# Side-chain replacements in a minibinder against a Pyrococcus furiosus nucleotidyltransferase

A lone tryptophan marks one end of the binding site on this nucleotidyltransferase from Pyrococcus furiosus. Beyond it runs a largely helical surface, rich in leucine and bordered by lysines and arginines. The binder is an 86-residue protein with three helices. All structures and effects on binding described here come from computation, not experiment.

Target sequence: MGEIRELLGGELFEMYERAFREYHYYFDTTNYIVLNVYNFNDHGSIHVLLTTRRALELLRILKKFGIQTTAEKLGKPFRWSKFIVAFGALFHDIGNMIHRSPHYQFSVFLAEPIIEKLVSEFEKEDSLLLKALTLSAIYTHDEAVPCTTIEGSLVTMADGCDMEEGRSRLVHKKDKVDIHAGFGPRHMKKLKCLKILNFLSHSPIWKLYGGHAFDNSNFMHTT

Starting binder: SSDLPILALAVLALILEDVEEDLDFDDGDPDDDEFYDEFEEEMEQVFENLEEAADEMDDEEGKKIIKSILKRLRKELKELMDRRRR

Backbone model:
Amino acid sequence: MGEIRELLGGELFEMYERAFREYHYYFDTTNYIVLNVYNFNDHGSIHVLLTTRRALELLRILKKFGIQTTAEKLGKPFRWSKFIVAFGALFHDIGNMIHRSPHYQFSVFLAEPIIEKLVSEFEKEDSLLLKALTLSAIYTHDEAVPCTTIEGSLVTMADGCDMEEGRSRLVHKKDKVDIHAGFGPRHMKKLKCLKILNFLSHSPIWKLYGGHAFDNSNFMHTT
Amino acid sequence: SSDLPILALAVLALILEDVEEDLDFDDGDPDDDEFYDEFEEEMEQVFENLEEAADEMDDEEGKKIIKSILKRLRKELKELMDRRRR
Repeated sequence: MGEIRELLGGELFEMYERAFREYHYYFDTTNYIVLNVYNFNDHGSIHVLLTTRRALELLRILKKFGIQTTAEKLGKPFRWSKFIVAFGALFHDIGNMIHRSPHYQFSVFLAEPIIEKLVSEFEKEDSLLLKALTLSAIYTHDEAVPCTTIEGSLVTMADGCDMEEGRSRLVHKKDKVDIHAGFGPRHMKKLKCLKILNFLSHSPIWKLYGGHAFDNSNFMHTT
Repeated sequence: SSDLPILALAVLALILEDVEEDLDFDDGDPDDDEFYDEFEEEMEQVFENLEEAADEMDDEEGKKIIKSILKRLRKELKELMDRRRR
């Protein structure tokens, strides 16, 4: 939470923390179903917080590079990108409470009234656009749906890239030789993420998926 | 499509920051030498892949930005590896 506060700033962090506490039961229910019904990795409140932090860290790095976000390209302030990333990450997986396939549609359905309320507290003008951009980030977080915004892409990458390993695990480095290599040191998770990125950056499938996998005419029809 | 190299660069930069932070707390454990060797190799491979992707871009301004960022990240990786060896 402290790192998320630093990345978001005081007012937006207070909104995020309140929403996290108000809806924490959704994340716990989602995690129960994912672990026990689907036999997948952890998707609980820790995953949500780590995904949020990583997406905001990526957003900070893009700002450092001088790269405009989708909200900024639309003439909106950078604080919109923070909102989209934070609440996109917070609610991206809650649709698993309904069904895994297609959980991204169910996430949007469940989150829509929540995002409407949050947007009305955050922005007085153009609130429909901010809501749409935030729901888009939730919808496109799954690799099955191509991202149409930079903010949505950051949530997708943060969700797919497991760089989680707190400093609290450093004391157990030397005892990790058994079958728990998957719990591994921070180094092992960083290499896994980097190897995935290496594969994706060179793969013919990534070039097709990232640039040409789906017809962009669906995107252009909205304008 | 032109956004994928930029997004990949952001992930690489974040990984570099995380490893640099790890190095600040590293006690020189010999088991870590294999990690740093493999890390350097994987980073160099992704840099090479992104350089190739940038060369294929039609957007000259975007290509220039990506290559500038790649140059910065390669320098940061070199400095990180040099710190590890001390």

Every replacement is in the binder. Each mutant is built from, and compared with, the best design so far, called the reference.

## Glu17Asn and Glu52Pro

What follows when Glu17Asn in the first helix accompanies Glu52Pro in the second?

The mutant ranks far worse, and no reliable bound arrangement emerges. Glu17 forms a salt bridge with target Arg60, which neutral asparagine cannot reproduce. Glu52 has no lasting target contact, but proline tends to break helices. Either replacement could be responsible.

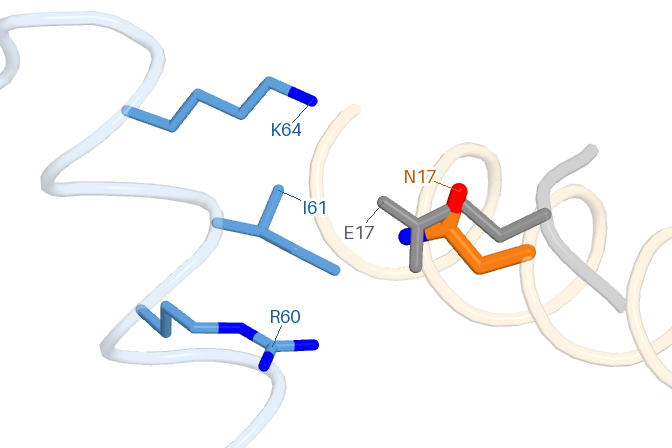
Glu17Asn near target Arg60, Ile61 and Lys64, with the old side chain gray, the new one orange and target residues blue. Throughout, dashed lines are the polar contacts of just the one model drawn; the description keeps to bonds found in a majority of the models.

## Leu7Asn, Val11Tyr and Phe39Glu

How does the binder fare with Leu7Asn, Val11Tyr and Phe39Glu?

Predicted affinity decreases sharply, and the binder cannot be placed with confidence. In the reference, Leu7 lies against target Ser153 and Met157, Val11 against target Leu58 and Leu197, and Phe39 against target Leu194. Polar groups may suit this oily surface poorly, and tyrosine may be too large for valine's space.

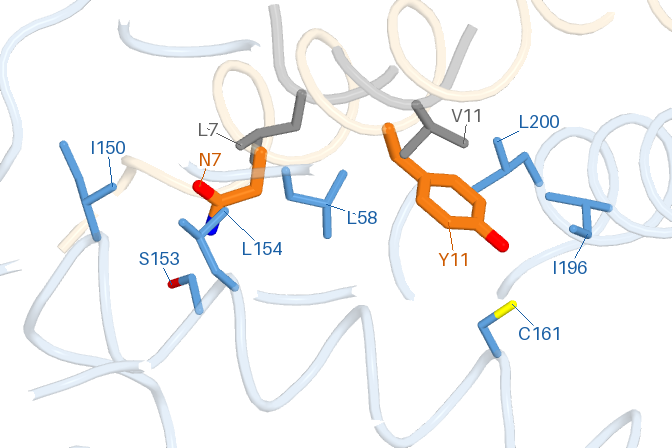
Val11Tyr and Leu7Asn with target residues including Leu58, Ser153 and Leu154.

## Asp22Asn and Phe39Tyr

What do two modest chemical changes, Asp22Asn and Phe39Tyr, do?

They are predicted to destabilize the complex greatly, again leaving no trustworthy pose. Asparagine lacks the charge that pairs Asp22 with target Arg186 and Lys190, while tyrosine adds a hydroxyl to the ring that meets target Leu194. Both are plausible costs.

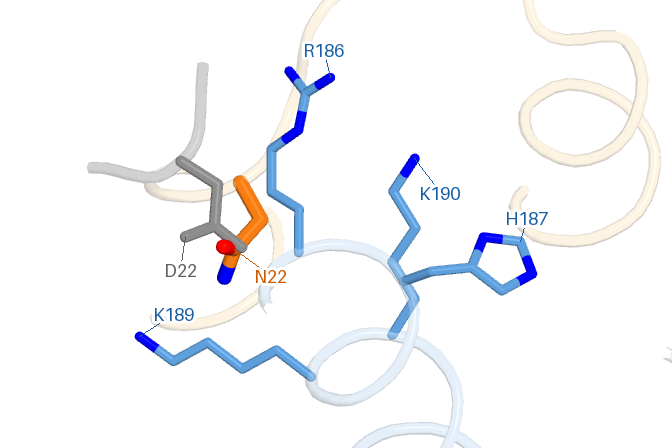
Asp22Asn beside target Arg186, His187 and Lys190.

## Asp22Gln and Ile69Asp

What if Asp22Gln is paired with Ile69Asp in the third helix?

This mutant is expected to be a much weaker binder. Gln22 only grazes target Arg186, and the salt bridges are gone. Asp69 still meets target Phe65, but sets a charge against an aromatic ring. The binder shifts, losing contacts with target Lys190, Leu191 and Leu197. Lost charge at position 22 is a recurring suspect, though it is not tested alone.

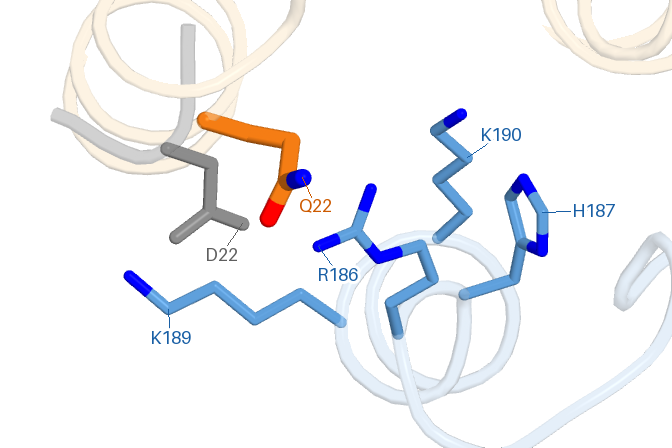
Asp22Gln beside target Arg186, His187 and Lys190.

## Leu12Phe, Val19Leu and Phe35Trp

What comes of enlarging hydrophobic side chains through Leu12Phe, Val19Leu and Phe35Trp?

The mutant is predicted to bind worse. Phe12 keeps the contact with target Leu197, while Leu19 largely loses valine's hold on target Lys190. Trp35 retains target His187 and Leu191, adding Lys190 and a hydrogen bond to the His187 backbone. The extra bulk may disturb the fit, but the contacts give no clear cause.

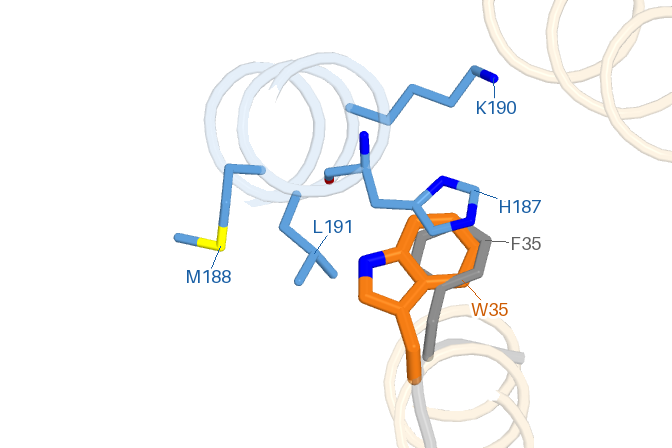
Phe35Trp with target His187, Lys190 and Leu191, the old binder laid onto the new pose.

## Asp22Glu, Asp32Met and Tyr36Phe

How do Asp22Glu, Asp32Met and Tyr36Phe compare with the reference?

Predicted affinity is essentially unchanged, so the starting design stays the reference. Glu22 keeps the salt bridges to target Arg186 and Lys190 and adds a hydrogen bond to target His187. Met32 touches that histidine as Asp32 does, and Phe36 gives up only a marginal contact with it. Charge seems to matter more than length at position 22.

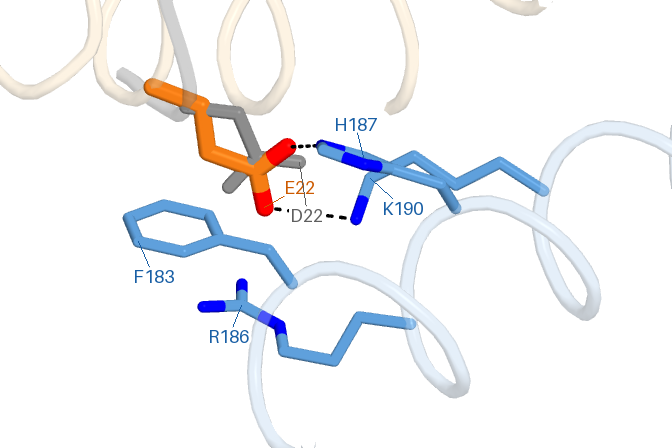
Asp22Glu among target Phe183, Arg186, His187 and Lys190.

## Leu7Ile, Glu42Asp and Met57Leu

What is the effect of the conservative set Leu7Ile, Glu42Asp and Met57Leu?

It is predicted to stabilize the complex, and all three replacements enter the reference. Ile7 keeps target Ser153 and Met157 and also reaches Leu154, so its branched shape may fit this patch better. The shorter Asp42 loses glutamate's hydrogen bond to target Asn198 and most of its packing with Leu194 and Lys195. Position 57, in a loop, has no regular target contact either way. Ile7 is a plausible but unproven source of the gain.

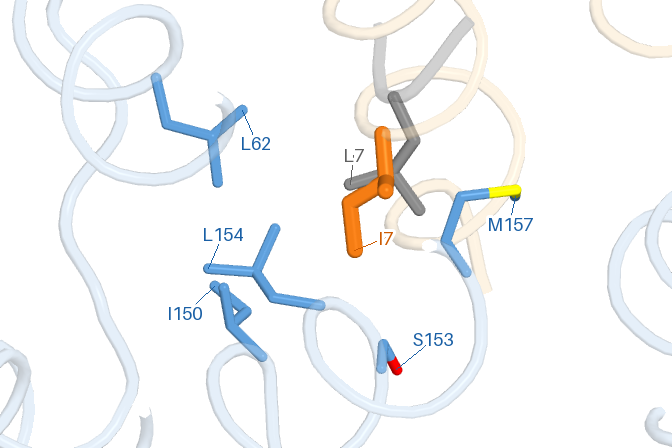
Leu7Ile with target residues including Ser153, Leu154 and Met157.

## Ala8Ile and Asp32Met

Where do Ala8Ile and Asp32Met take the design?

The mutant is expected to be a stronger binder and becomes the reference. Neither old side chain holds a steady contact in the preceding reference. Now Ile8 nestles against target Leu197, Leu200 and Ser201, and Met32 against target Phe183 and His187. The pose shifts, bringing binder Glu34 and Phe35 to Phe183 as well. Covering more nonpolar surface probably helps. Met32 also appears in an earlier mutant with no net gain, which hints at Ile8, but the backgrounds differ.

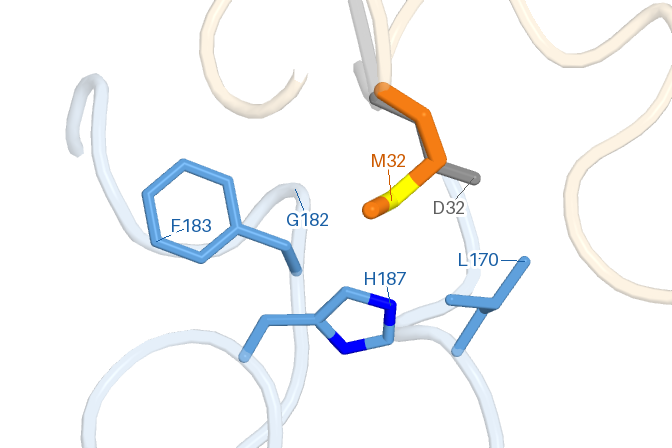
Asp32Met with target Leu170, Gly182, Phe183 and His187, the old binder laid onto the new pose.

## Leu9Phe, Asp31His and Phe35Tyr

What happens when Leu9Phe, Asp31His and Phe35Tyr are added?

Predicted affinity decreases steeply. Phe9 loses leucine's faint contact with target Phe65, while His31 sits more closely on target Gly182 and Phe183 than aspartate does. Tyr35 keeps phenylalanine's partners and hydrogen-bonds to the backbone of target His187. Binder Glu21 loses its salt bridge to target Arg167, but the contacts hardly explain so large a drop.

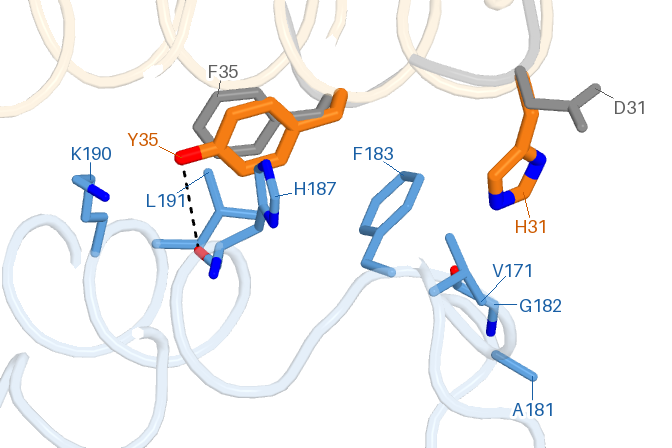
Phe35Tyr and Asp31His with target residues including Gly182, Phe183, His187 and Leu191.

## Val11Thr, Asp18Glu and Asp22Glu

How does the first helix respond to Val11Thr, Asp18Glu and Asp22Glu?

The mutant ranks about level with the reference, which stays. Thr11 keeps target Met157 and Leu197 but loses Leu58. Glu18 gains salt bridges to target Arg54 and Lys190, yet approaches the like charges of target Glu57 and Glu164. Glu22 holds Lys190 while releasing target Arg167 and Arg186. Gains and losses may cancel.

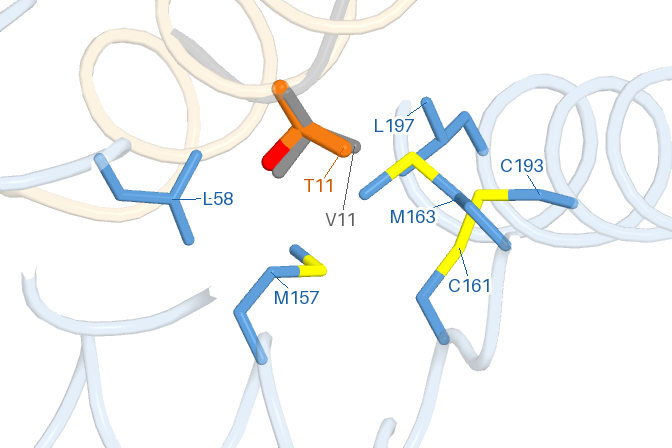
Val11Thr with target residues including Leu58, Met157 and Leu197.

## Glu34Ile and Glu56Gln

What does removing two acids, through Glu34Ile and Glu56Gln, do?

The mutant is predicted to bind about as well, and is not adopted. Ile34 rests on target Phe183 as glutamate does. Gln56 trades a hydrogen bond with target Ser203 for contact with target Lys207. Neither charge appears essential.

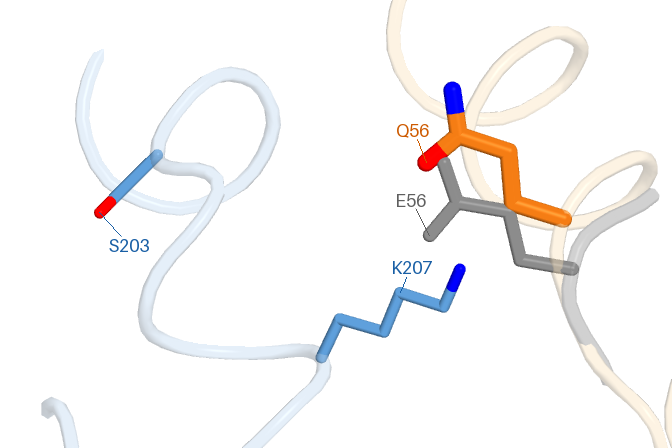
Glu56Gln beside target Ser203 and Lys207.

## Val11Glu, Glu34Lys and Ala53Gly

What results from Val11Glu, Glu34Lys and Ala53Gly together?

Predicted affinity hardly moves, and the reference stands. Glu11 keeps valine's hydrophobic partners, adds target Cys161 and Cys193, and forms a salt bridge with target Arg54. That pairing may be what makes a charge tolerable here. Lys34 leaves target Phe183, and Gly53 only brushes target Trp206, where alanine makes firm contact.

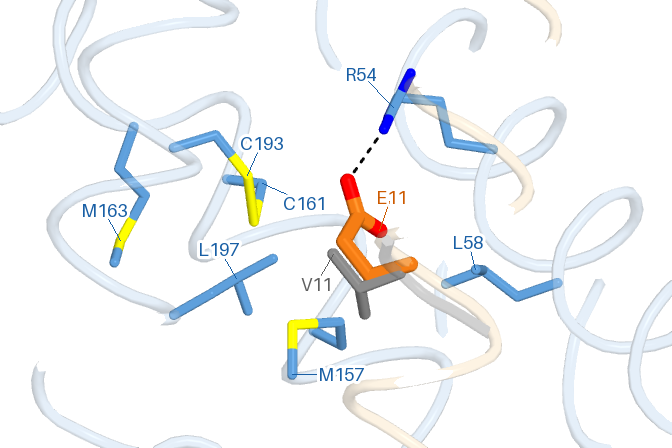
Val11Glu with target residues including Arg54, Leu58, Met157 and Leu197.

## Ala13Tyr and Glu38Ile

How is the complex affected by Ala13Tyr and Glu38Ile?

Its predicted stability stays about the same, so neither is kept. Tyr13 retains alanine's contacts with target Ile61 and Phe65 and adds a hydrogen bond to target Lys64. Ile38 takes over glutamate's place against target Leu191. There seems to be room for a ring at position 13, without a clear reward.

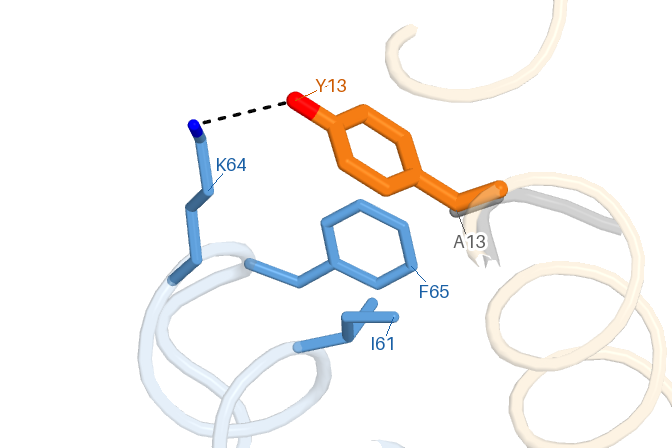
Ala13Tyr beside target Ile61, Lys64 and Phe65.

## Glu17Phe, Phe39Ile and Ile65Phe

What follows from Glu17Phe, Phe39Ile and Ile65Phe, one in each helix?

The mutant is predicted to bind far worse. Phe17 forfeits the salt bridges to target Arg60 and Lys64 and finds no steady partner. Ile39 leaves target Leu194 for Lys190 and Leu191. The binder's new Phe65 gains contact with the target's Phe65 and Ile67. The losses at positions 17 and 39 are likely causes, but cannot be separated.

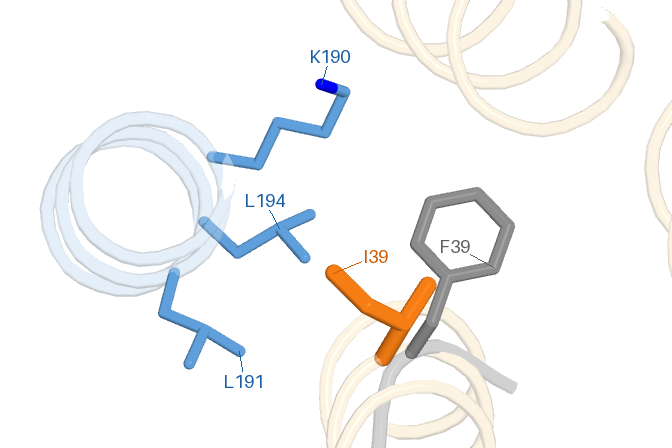
Phe39Ile with target Lys190, Leu191 and Leu194.

## Ala10Val, Val11Ala and Asp31Gly

What if Ala10Val and Val11Ala swap neighboring side chains, alongside Asp31Gly?

The mutant ranks much the same and is set aside. Val10 extends beyond target Leu62 to Leu58, Ile61 and Phe65, perhaps compensating for Ala11 letting go of Leu58. Position 31 remains at the fringe, near target Gly182.

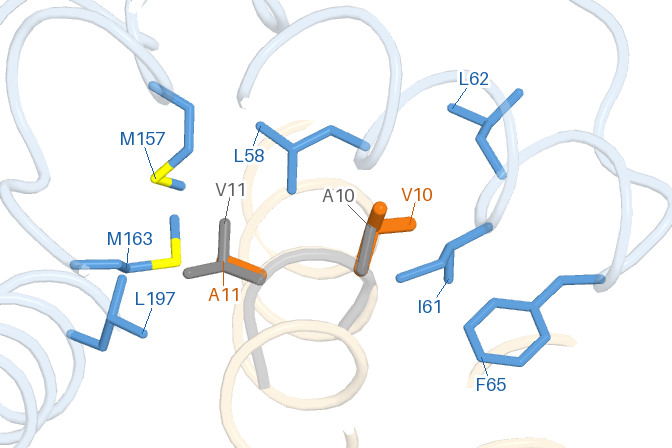
Val11Ala and Ala10Val with target residues including Leu58, Ile61, Leu62 and Leu197.

## What this target wants from a binder

The best design carries Leu7Ile, Ala8Ile, Asp32Met, Glu42Asp and Met57Leu. It ranks far better than the start, and its interface is predicted with confidence.

Final binder: SSDLPIIILAVLALILEDVEEDLDFDDGDPDMDEFYDEFEEDMEQVFENLEEAADELDDEEGKKIIKSILKRLRKELKELMDRRRR

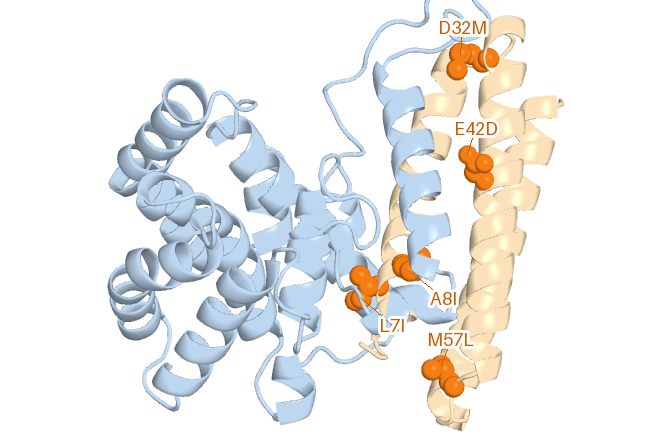
The whole final complex, with the target pale blue, the binder pale orange and side chains that differ from the start as orange spheres.

The predictions favor a hydrophobic face on the binder's first helix. Ile7 meets target Leu154 and Met157, Ile8 meets target Leu197 and Leu200, and Leu14 and Ile15 continue the stripe, while Leu4 and Pro5 cover target Trp206. On the second helix, they favor Met32 and Phe35 against target Phe183 and His187, and Phe39 against target Leu194.

They also favor acids facing the basic rim: glutamate at binder position 17 for target Arg60 and Lys64, and aspartate or glutamate at 22 for target Lys190 and nearby arginines. Binder positions 13, 34, 38 and 56 appear forgiving, and position 11 accepts alanine, threonine or glutamate in the combinations tried.

Because replacements come in groups, the cautions are inferences. The predictions argue against neutralizing position 17 or 22, replacing Phe39, enlarging Phe35, putting tyrosine at 11, making position 7 or 69 polar, and placing proline within the second helix.